Side-chain changes in a minibinder against a PAS domain protein

The starting design was an 83-residue minibinder that laid its first helix across a PAS domain-containing protein from a Rhodospirillaceae bacterium, with its second helix touching one edge of the site. All structures and binding effects described here came from computer models and were not measured in experiments.

Target sequence: MTEAISTFSSLNLVHDPDLNTKTAEILLGLEYWRDIRGSRVMPSPDDLDAIQIPNSVLPHISLLDIEYLPEKRFHWRLIGTAITSALSRDMTGQYWDEIYSEDILAAWLHTVDVVMQSRRPLRFTAKAHVVGKEIFDAEHIYMPMSRDDDRIDRLLTISIFTNSNGVIWRPFT

Starting binder sequence: MDEDFDSGDDRRDRARFILREYIQDIFELIENIEMYIAFYNSVSENPTEEDRDKFDEKLQRMIEALLESIRRLVEALAEVLAQ

This is the structural model for those sequences.
């Protein structure tokens, strides 16, 4: 078995619904999600505005689209460069059921389902492997979005990878 | 071995330090610009003229910040090399 496309998520996904984080990019992304939401339960995908997102958050953002018909499917609408460089693969535009192994898919779908049922942000952590490199800790926040304040249409996600010294992964170091 | 200042090796070391510091900032600015454009294209369906103008204004500010960072690198290197 090669480690050419090593993964981080299937080993241990630890959920944190209380959002206990000190990571600046995650806090800024959560603030943005709350700002565009206003008084609703969730913001709409139509509220997303590239202009208002802090520049430091942009590389860590991914957008997950949820299609319901003819069957429920998940695909990456956009994956940030901090994520694609850490994983050495850009899966933008691809469906989850086509790119993830059964174990990874099951674990991540469970986590997404928690977010979709709660209609609230969920922080979670995992161990991650970068190909040919050391193990990183992955910190994620998944934030739901809905056009009707009920059915989830998109997740705004932020992912941060850090090494054992707490240094955030950067593609050029 | 009293030769401390502005030797060829010392100047090269200072230039190397300056390059390392600035190149990281420059690459981050480029990455931010790339993601700003990608994010806008991903989420902006049927943008109004006002939306396009706002996008252009921020993009211009980001490009100006990148050019300023490059200018500062060039100035810092020129100053070290002139000593």
């Amino acid at each position: 078995m090669t480690e050419a496309i090593s993964t981080f998520s299937s080993l241990n996904l630890v959920h944190d619904p209380d959002l206990n984080t000190k990571t600046a990019e995650i806090l800024l992304g959560l603030e943005y999600w709350r700002d565009i939401r206003g008084s609703r339960v969730m913001p709409s995908p139509d509220d997303l505005d590239a202009i208002q997102i802090p520049n430091s958050v942009l590389p860590h953002i991914s957008l997950l689209d949820i299609e319901y018909l003819p069957e429920k499917r998940f695909h990456w609408r956009l994956i940030g460069t901090a994520i694609t460089s850490a994983l050495s693969r850009d899966m933008t535009g691809q469906y989850w059921d086509e790119i993830y192994s059964e174990d990874i898919l099951a674990a991540w779908l469970h986590t997404v389902d928690v977010v979709m049922q709660s209609r609230r942000p969920l922080r979670f952590t995992a161990k991650a492997h970068v190909v040919g490199k050391e193990i990183f800790d992955a910190e994620h926040i998944y934030m739901p979005m809905s056009r009707d304040d009920d059915r989830i249409d998109r997740l705004l996600t932020i992912s941060i990878f850090t090494n054992s010294n707490g240094v955030i992964w950067r593609p050029f170091t | 071995m009293d030769e401390d200042f502005d030797s060829g090796d010392d100047r090269r070391d200072r230039a190397r330090f300056i390059l390392r510091e600035y190149i990281q900032d420059i690459f981050e600015l480029i990455e931010n610009i790339e993601m700003y454009i990608a994010f806008y294209n991903s989420v902006s369906e049927n943008p109004t003229e006002e939306d396009r103008d706002k996008f252009d204004e921020k993009l211009q500010r980001m490009i100006e910040a990148l050019l300023e960072s490059i200018r500062r690198l060039v100035e810092a290197l020129a100053e070290v090399l002139a000593q």

On the first helix, binder Phe27 lay against target Phe172, and binder Glu28 paired with target Arg170. Farther along, binder Met35, Tyr36 and Phe39 covered a hydrophobic patch that included target Ala50, Ile51, Leu58 and Leu78. From the second helix, binder Lys54 and Lys58 reached target Ile51. Each trial changed the binder and was compared with the reference, the best design so far.

Trial 1, F27N + V43Y + K58I, was predicted to be strongly deleterious. In the reference, binder Phe27 and Val43 had rested on target Phe172 and Leu48, while binder Lys58 hydrogen-bonded to target Asn55 and the backbone of Ile51 and Ile53. Isoleucine cannot make those side-chain bonds, but the variant had no reliable placement, so the cause remained uncertain.

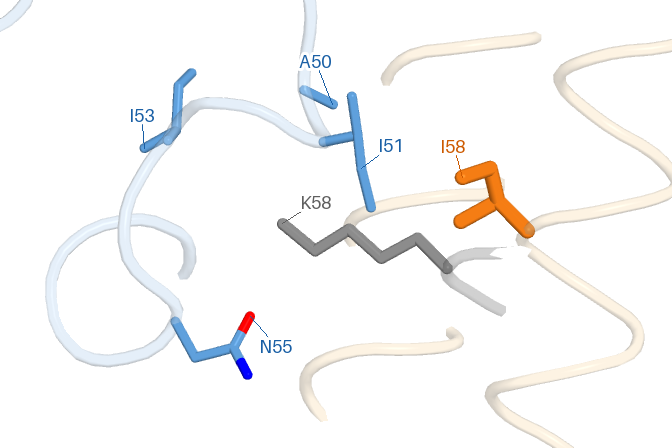
K58I near target Ile51, Ile53 and Asn55, with the old side chain gray, the new one orange and target residues blue. Only one of the repeated predictions is pictured each time, with dashes for its possible hydrogen bonds; only those that persist from model to model count as bonds in the text.

For trial 2, F27V + E28D + F39Y, the predicted effect was neutral. Binder Val27 still touched target Phe172, and binder Asp28 preserved the salt bridge to Arg170. Binder Tyr39 kept most of the phenylalanine's packing, trading target Leu48 for a hydrogen bond to the Asp49 backbone. Gains and losses may have balanced, and the reference stayed.

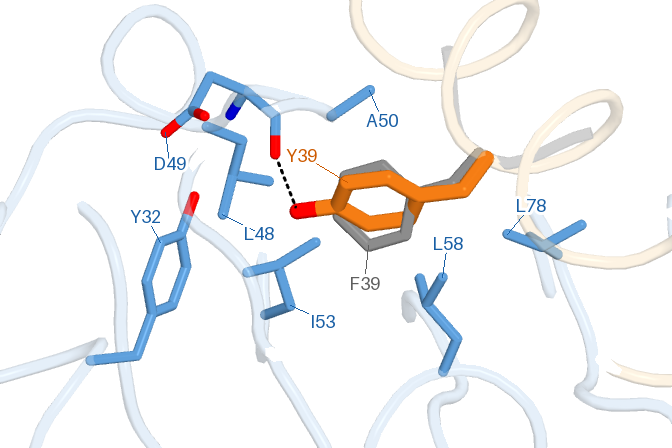
F39Y among target Leu48, Asp49, Ala50, Ile53, Leu58 and Leu78.

In trial 3, E31K + F39I + S42D was predicted to be highly deleterious. Binder Lys31 lacked the glutamate's hydrogen bond to target Thr81, and binder Ile39 no longer reached target Leu48, Leu58 or Leu78. Binder Asp42 formed salt bridges with target Arg77 and Arg154, which apparently could not offset the losses.

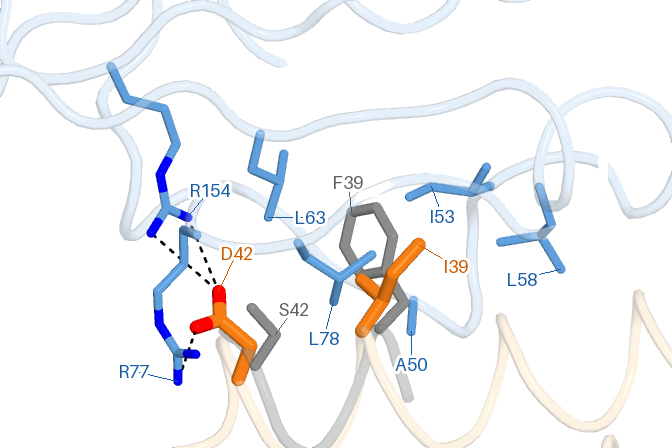
F39I and S42D with target Ala50, Ile53, Leu58, Arg77, Leu78 and Arg154.

Trial 4, E28R + S42A + K58E, came out neutral in the prediction. Binder Arg28 put a like charge beside target Arg170, and binder Glu58 lost the lysine's hydrogen bonds. Binder Ala42 gave up a side-chain bond to target Arg77 but packed against it and Leu78. Either that packing compensated, or the lost polar contacts mattered little.

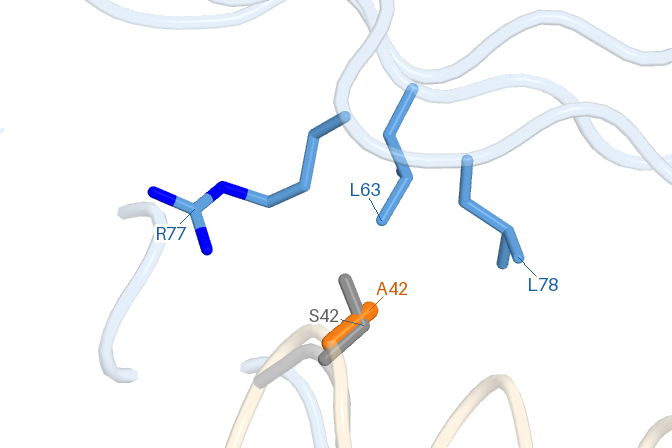
S42A beside target Leu63, Arg77 and Leu78.

A strongly deleterious effect was predicted for trial 5, F27M + S42H + K54P. Binder Met27 still met target Phe172, while binder His42 kept only the backbone bond to Arg77. Binder Pro54 largely withdrew from target Ile51. Proline lacks the amide hydrogen that helical bonding needs, so it may have disturbed the second helix.

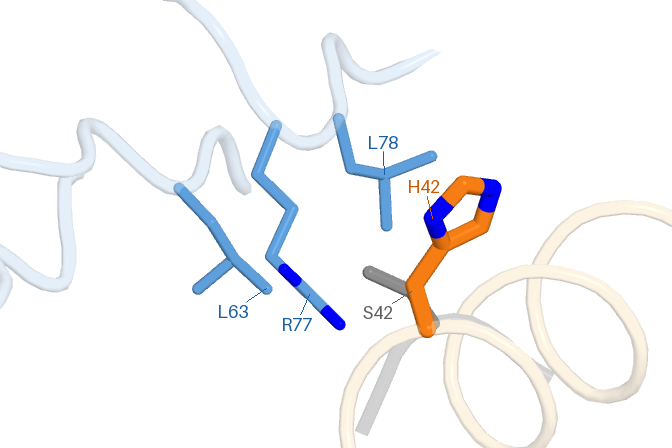
S42H beside target Leu63, Arg77 and Leu78.

Trial 6 combined E31D + A38L + V43L and was predicted to be deleterious. Binder Asp31 kept the bond to target Thr81 but packed against Pro171 and Phe172 instead of Pro59. The larger leucines found no new partners, and binder Met35, Tyr36 and Phe39 each lost a target leucine, suggesting a poorer fit on the hydrophobic patch.

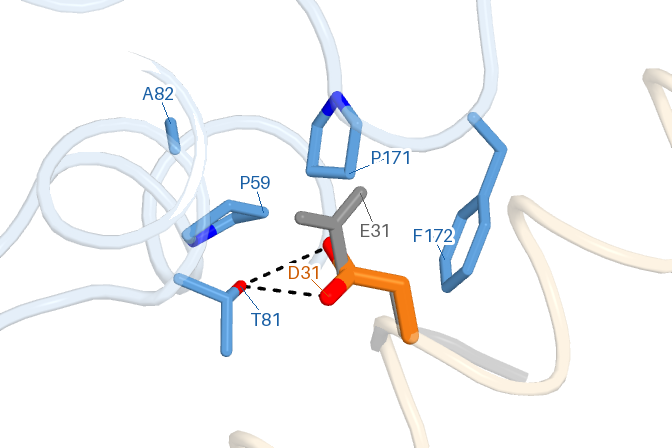
E31D among target Pro59, Thr81, Ala82, Pro171 and Phe172.

Trial 7, N32T + M35D + S42V, was predicted to be beneficial. Binder Thr32 stayed against target Asn55. Binder Asp35 lost the methionine's contact with target Leu78 but hydrogen-bonded to the side chain and backbone of Thr81. Binder Val42 exchanged the serine's bonds to target Arg77 for packing against Arg77 and Leu78, plausibly extending the nonpolar interface. Binder Asp25 also gained a salt bridge to Arg170. No single change could be credited, and all three entered the reference.

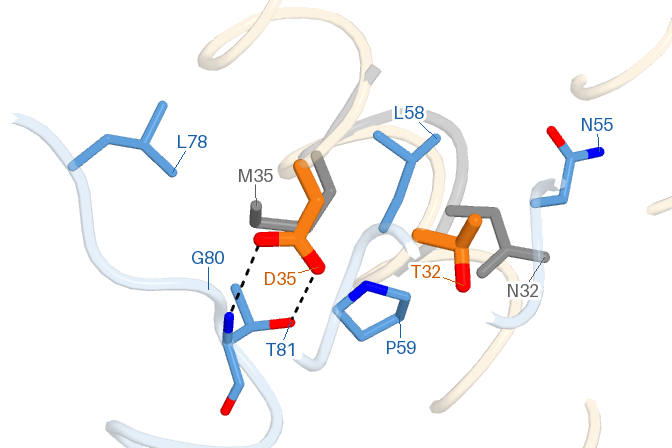
M35D and N32T with target Asn55, Leu58, Pro59, Leu78, Gly80 and Thr81.

With F39W + V43T + F55L, trial 8 was predicted to be deleterious. Binder Trp39 reached target Tyr32 and Leu156 but lost Ala50 and Leu78, as though the larger ring had to sit differently. Binder Thr43 brought a hydroxyl group next to target Leu48. Binder Leu55 lost the phenylalanine's faint contact with target Ile51, and binder Lys58 stopped packing there too.

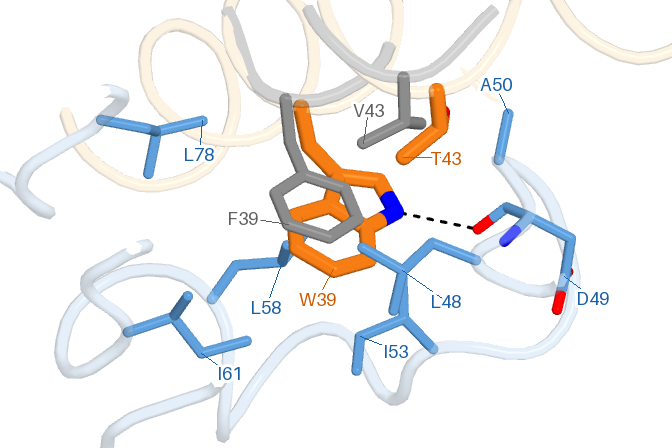
F39W and V43T with target Leu48, Asp49, Ala50, Ile53, Leu58 and Leu78.

Trial 9, Q24V + E28D + F39P, was predicted to be severely deleterious, and the model could not settle on a binding position. Valine could not replace the side-chain bond from binder Gln24 to the target Pro171 backbone. Since E28D had been tolerated in trial 2, a likelier problem was proline, which removed the ring from the hydrophobic patch and probably strained the first helix.

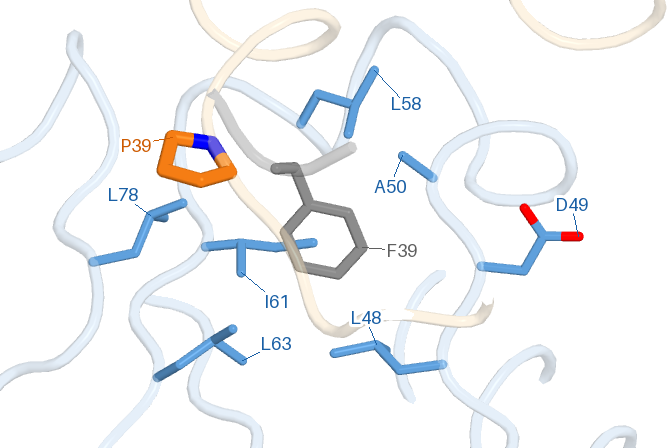
F39P with target Leu48, Ala50, Leu58, Ile61, Leu63 and Leu78.

The prediction for trial 10, D35A + A38K + F39L, was beneficial. Binder Ala35 lost the aspartate's bonds to target Thr81 but still packed against Leu58 and Pro59. Binder Leu39 covered less than phenylalanine had, retaining target Ala50, Leu63 and Leu78. Binder Lys38 only grazed the target, while binder Phe55 settled onto Ile51. The contacts alone did not explain the gain, although alanine and leucine favor helices and alanine avoids burying a charge. These changes were carried into the reference.

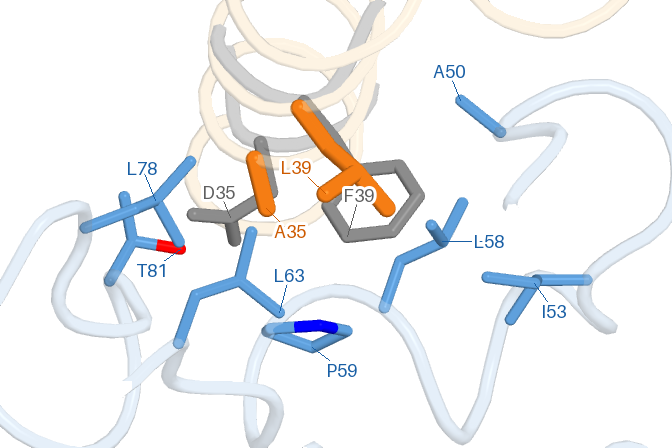
F39L and D35A with target Ala50, Leu58, Pro59, Leu63, Leu78 and Thr81.

Trial 11, Y36V + K54V + F55S, was predicted to be strongly deleterious. All three original binder residues had packed against target Ile51. Afterward, binder Val36 touched only target Ala50 and Leu58, binder Val54 had no stable partner, and binder Ser55 scarcely reached Ile51. Uncovering this hydrophobic side chain was a plausible cause.

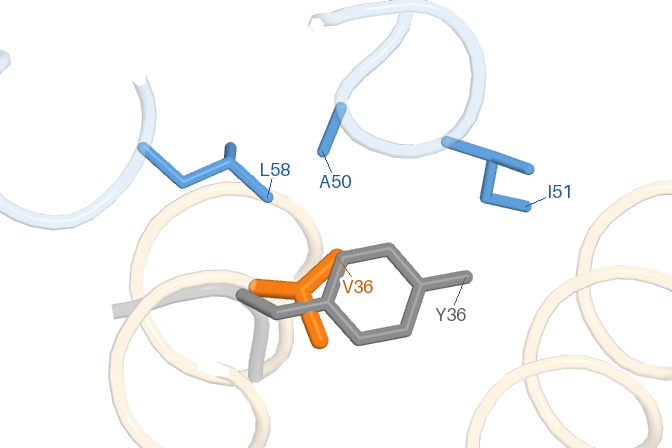
Y36V beside target Ala50, Ile51 and Leu58.

In trial 12, L39P + K54F + M62F had a highly deleterious predicted effect. The replaced binder residues had contacted the hydrophobic patch, target Ile51 and target Asn55, respectively. No dependable complex emerged, as in the earlier trial with proline at binder position 39, again suggesting damage to the helix.

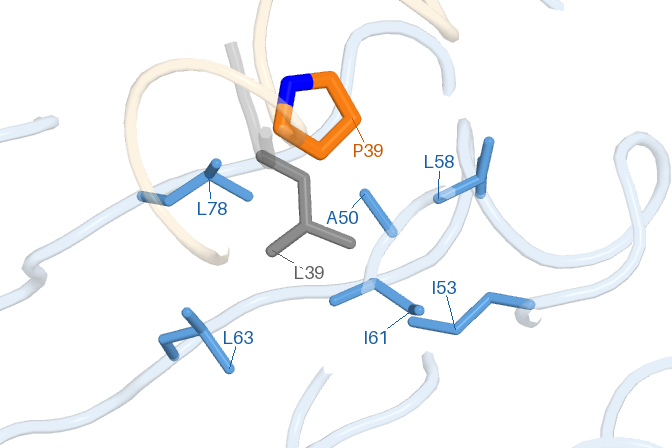
L39P with target Ala50, Ile53, Leu58, Ile61, Leu63 and Leu78.

Trial 13, R20W + E28Y + V42R, was predicted to be deleterious. Binder Trp20 packed against target Phe172, which the arginine had only brushed. Binder Tyr28 traded the Arg170 salt bridge for packing and bonds to target Ser56 and His60, while binder Gln24 let go of Arg170 and Pro171. Binder Arg42 hydrogen-bonded to target Arg77 but brought a like charge, which may have counted against it.

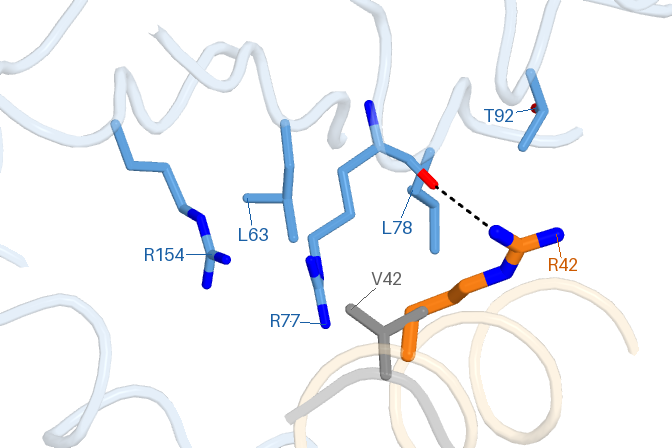
V42R near target Leu63, Arg77, Leu78, Thr92 and Arg154.

A deleterious result was predicted for trial 14, E28D + E31Q + F55V. Binder Asp28 kept the salt bridge to target Arg170, but binder Gln31 lacked the glutamate's bond to target Ser85. Binder Val55 still touched target Ile51, whereas binder Tyr36 no longer did. Either loss could have contributed.

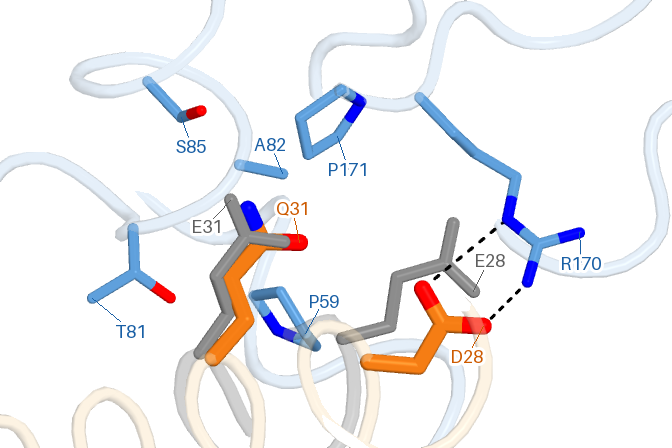
E31Q and E28D with target Pro59, Thr81, Ala82, Ser85, Arg170 and Pro171.

Trial 15, F27T + E34R + L39Y, was predicted to be strongly deleterious. Binder Thr27 lost target Pro171, binder Arg34 drew away from Thr81, and binder Gln24 lost its bonds to Arg170 and Pro171. Binder Tyr39 added packing against target Ile53 and Leu58. Because that tyrosine had been tolerated in trial 2, the other losses seemed likelier causes, though the surrounding binder residues now differed.

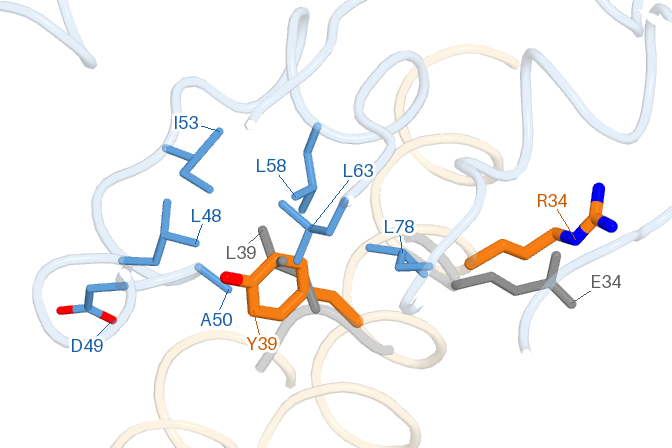
L39Y and E34R with target Leu48, Ala50, Ile53, Leu58, Leu63 and Leu78.

The best design came from trial 10. Relative to the start it carried N32T + M35A + A38K + F39L + S42V, a combination predicted to be strongly beneficial, with a confidently modelled interface.

Final binder sequence: MDEDFDSGDDRRDRARFILREYIQDIFELIETIEAYIKLYNVVSENPTEEDRDKFDEKLQRMIEALLESIRRLVEALAEVLAQ

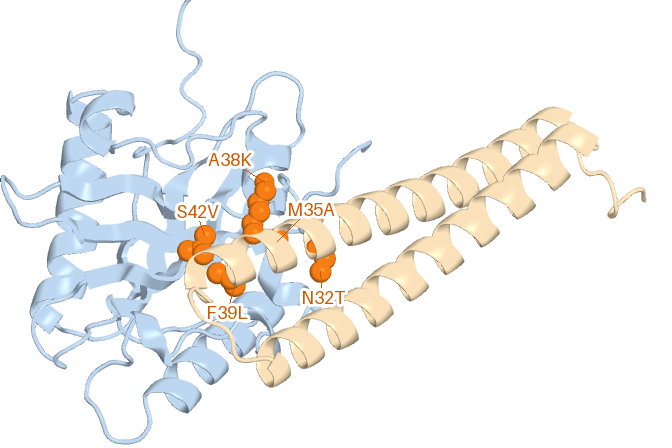
The final complex, with the target pale blue, the binder pale orange and side chains that differ from the start as orange spheres.

Because changes always came in groups, preferences at single positions remained inferences. Over the target's hydrophobic patch, the predictions favored compact nonpolar binder residues: alanine at 35, leucine at 39, and valine at 42 and 43. They also favored keeping target Ile51 covered by binder Tyr36, Lys54, Phe55 and Lys58.

Toward the other end, the favored design placed binder Phe27 against target Pro171 and Phe172, with binder Gln24 and nearby acidic side chains around Arg170. Glutamate at binder position 31, beside target Thr81 and Ser85, was replaced only in designs that fared worse. The predictions argued against proline in either helix, against shrinking the side chains around Ile51, and against adding bulk or charge merely to gain contacts.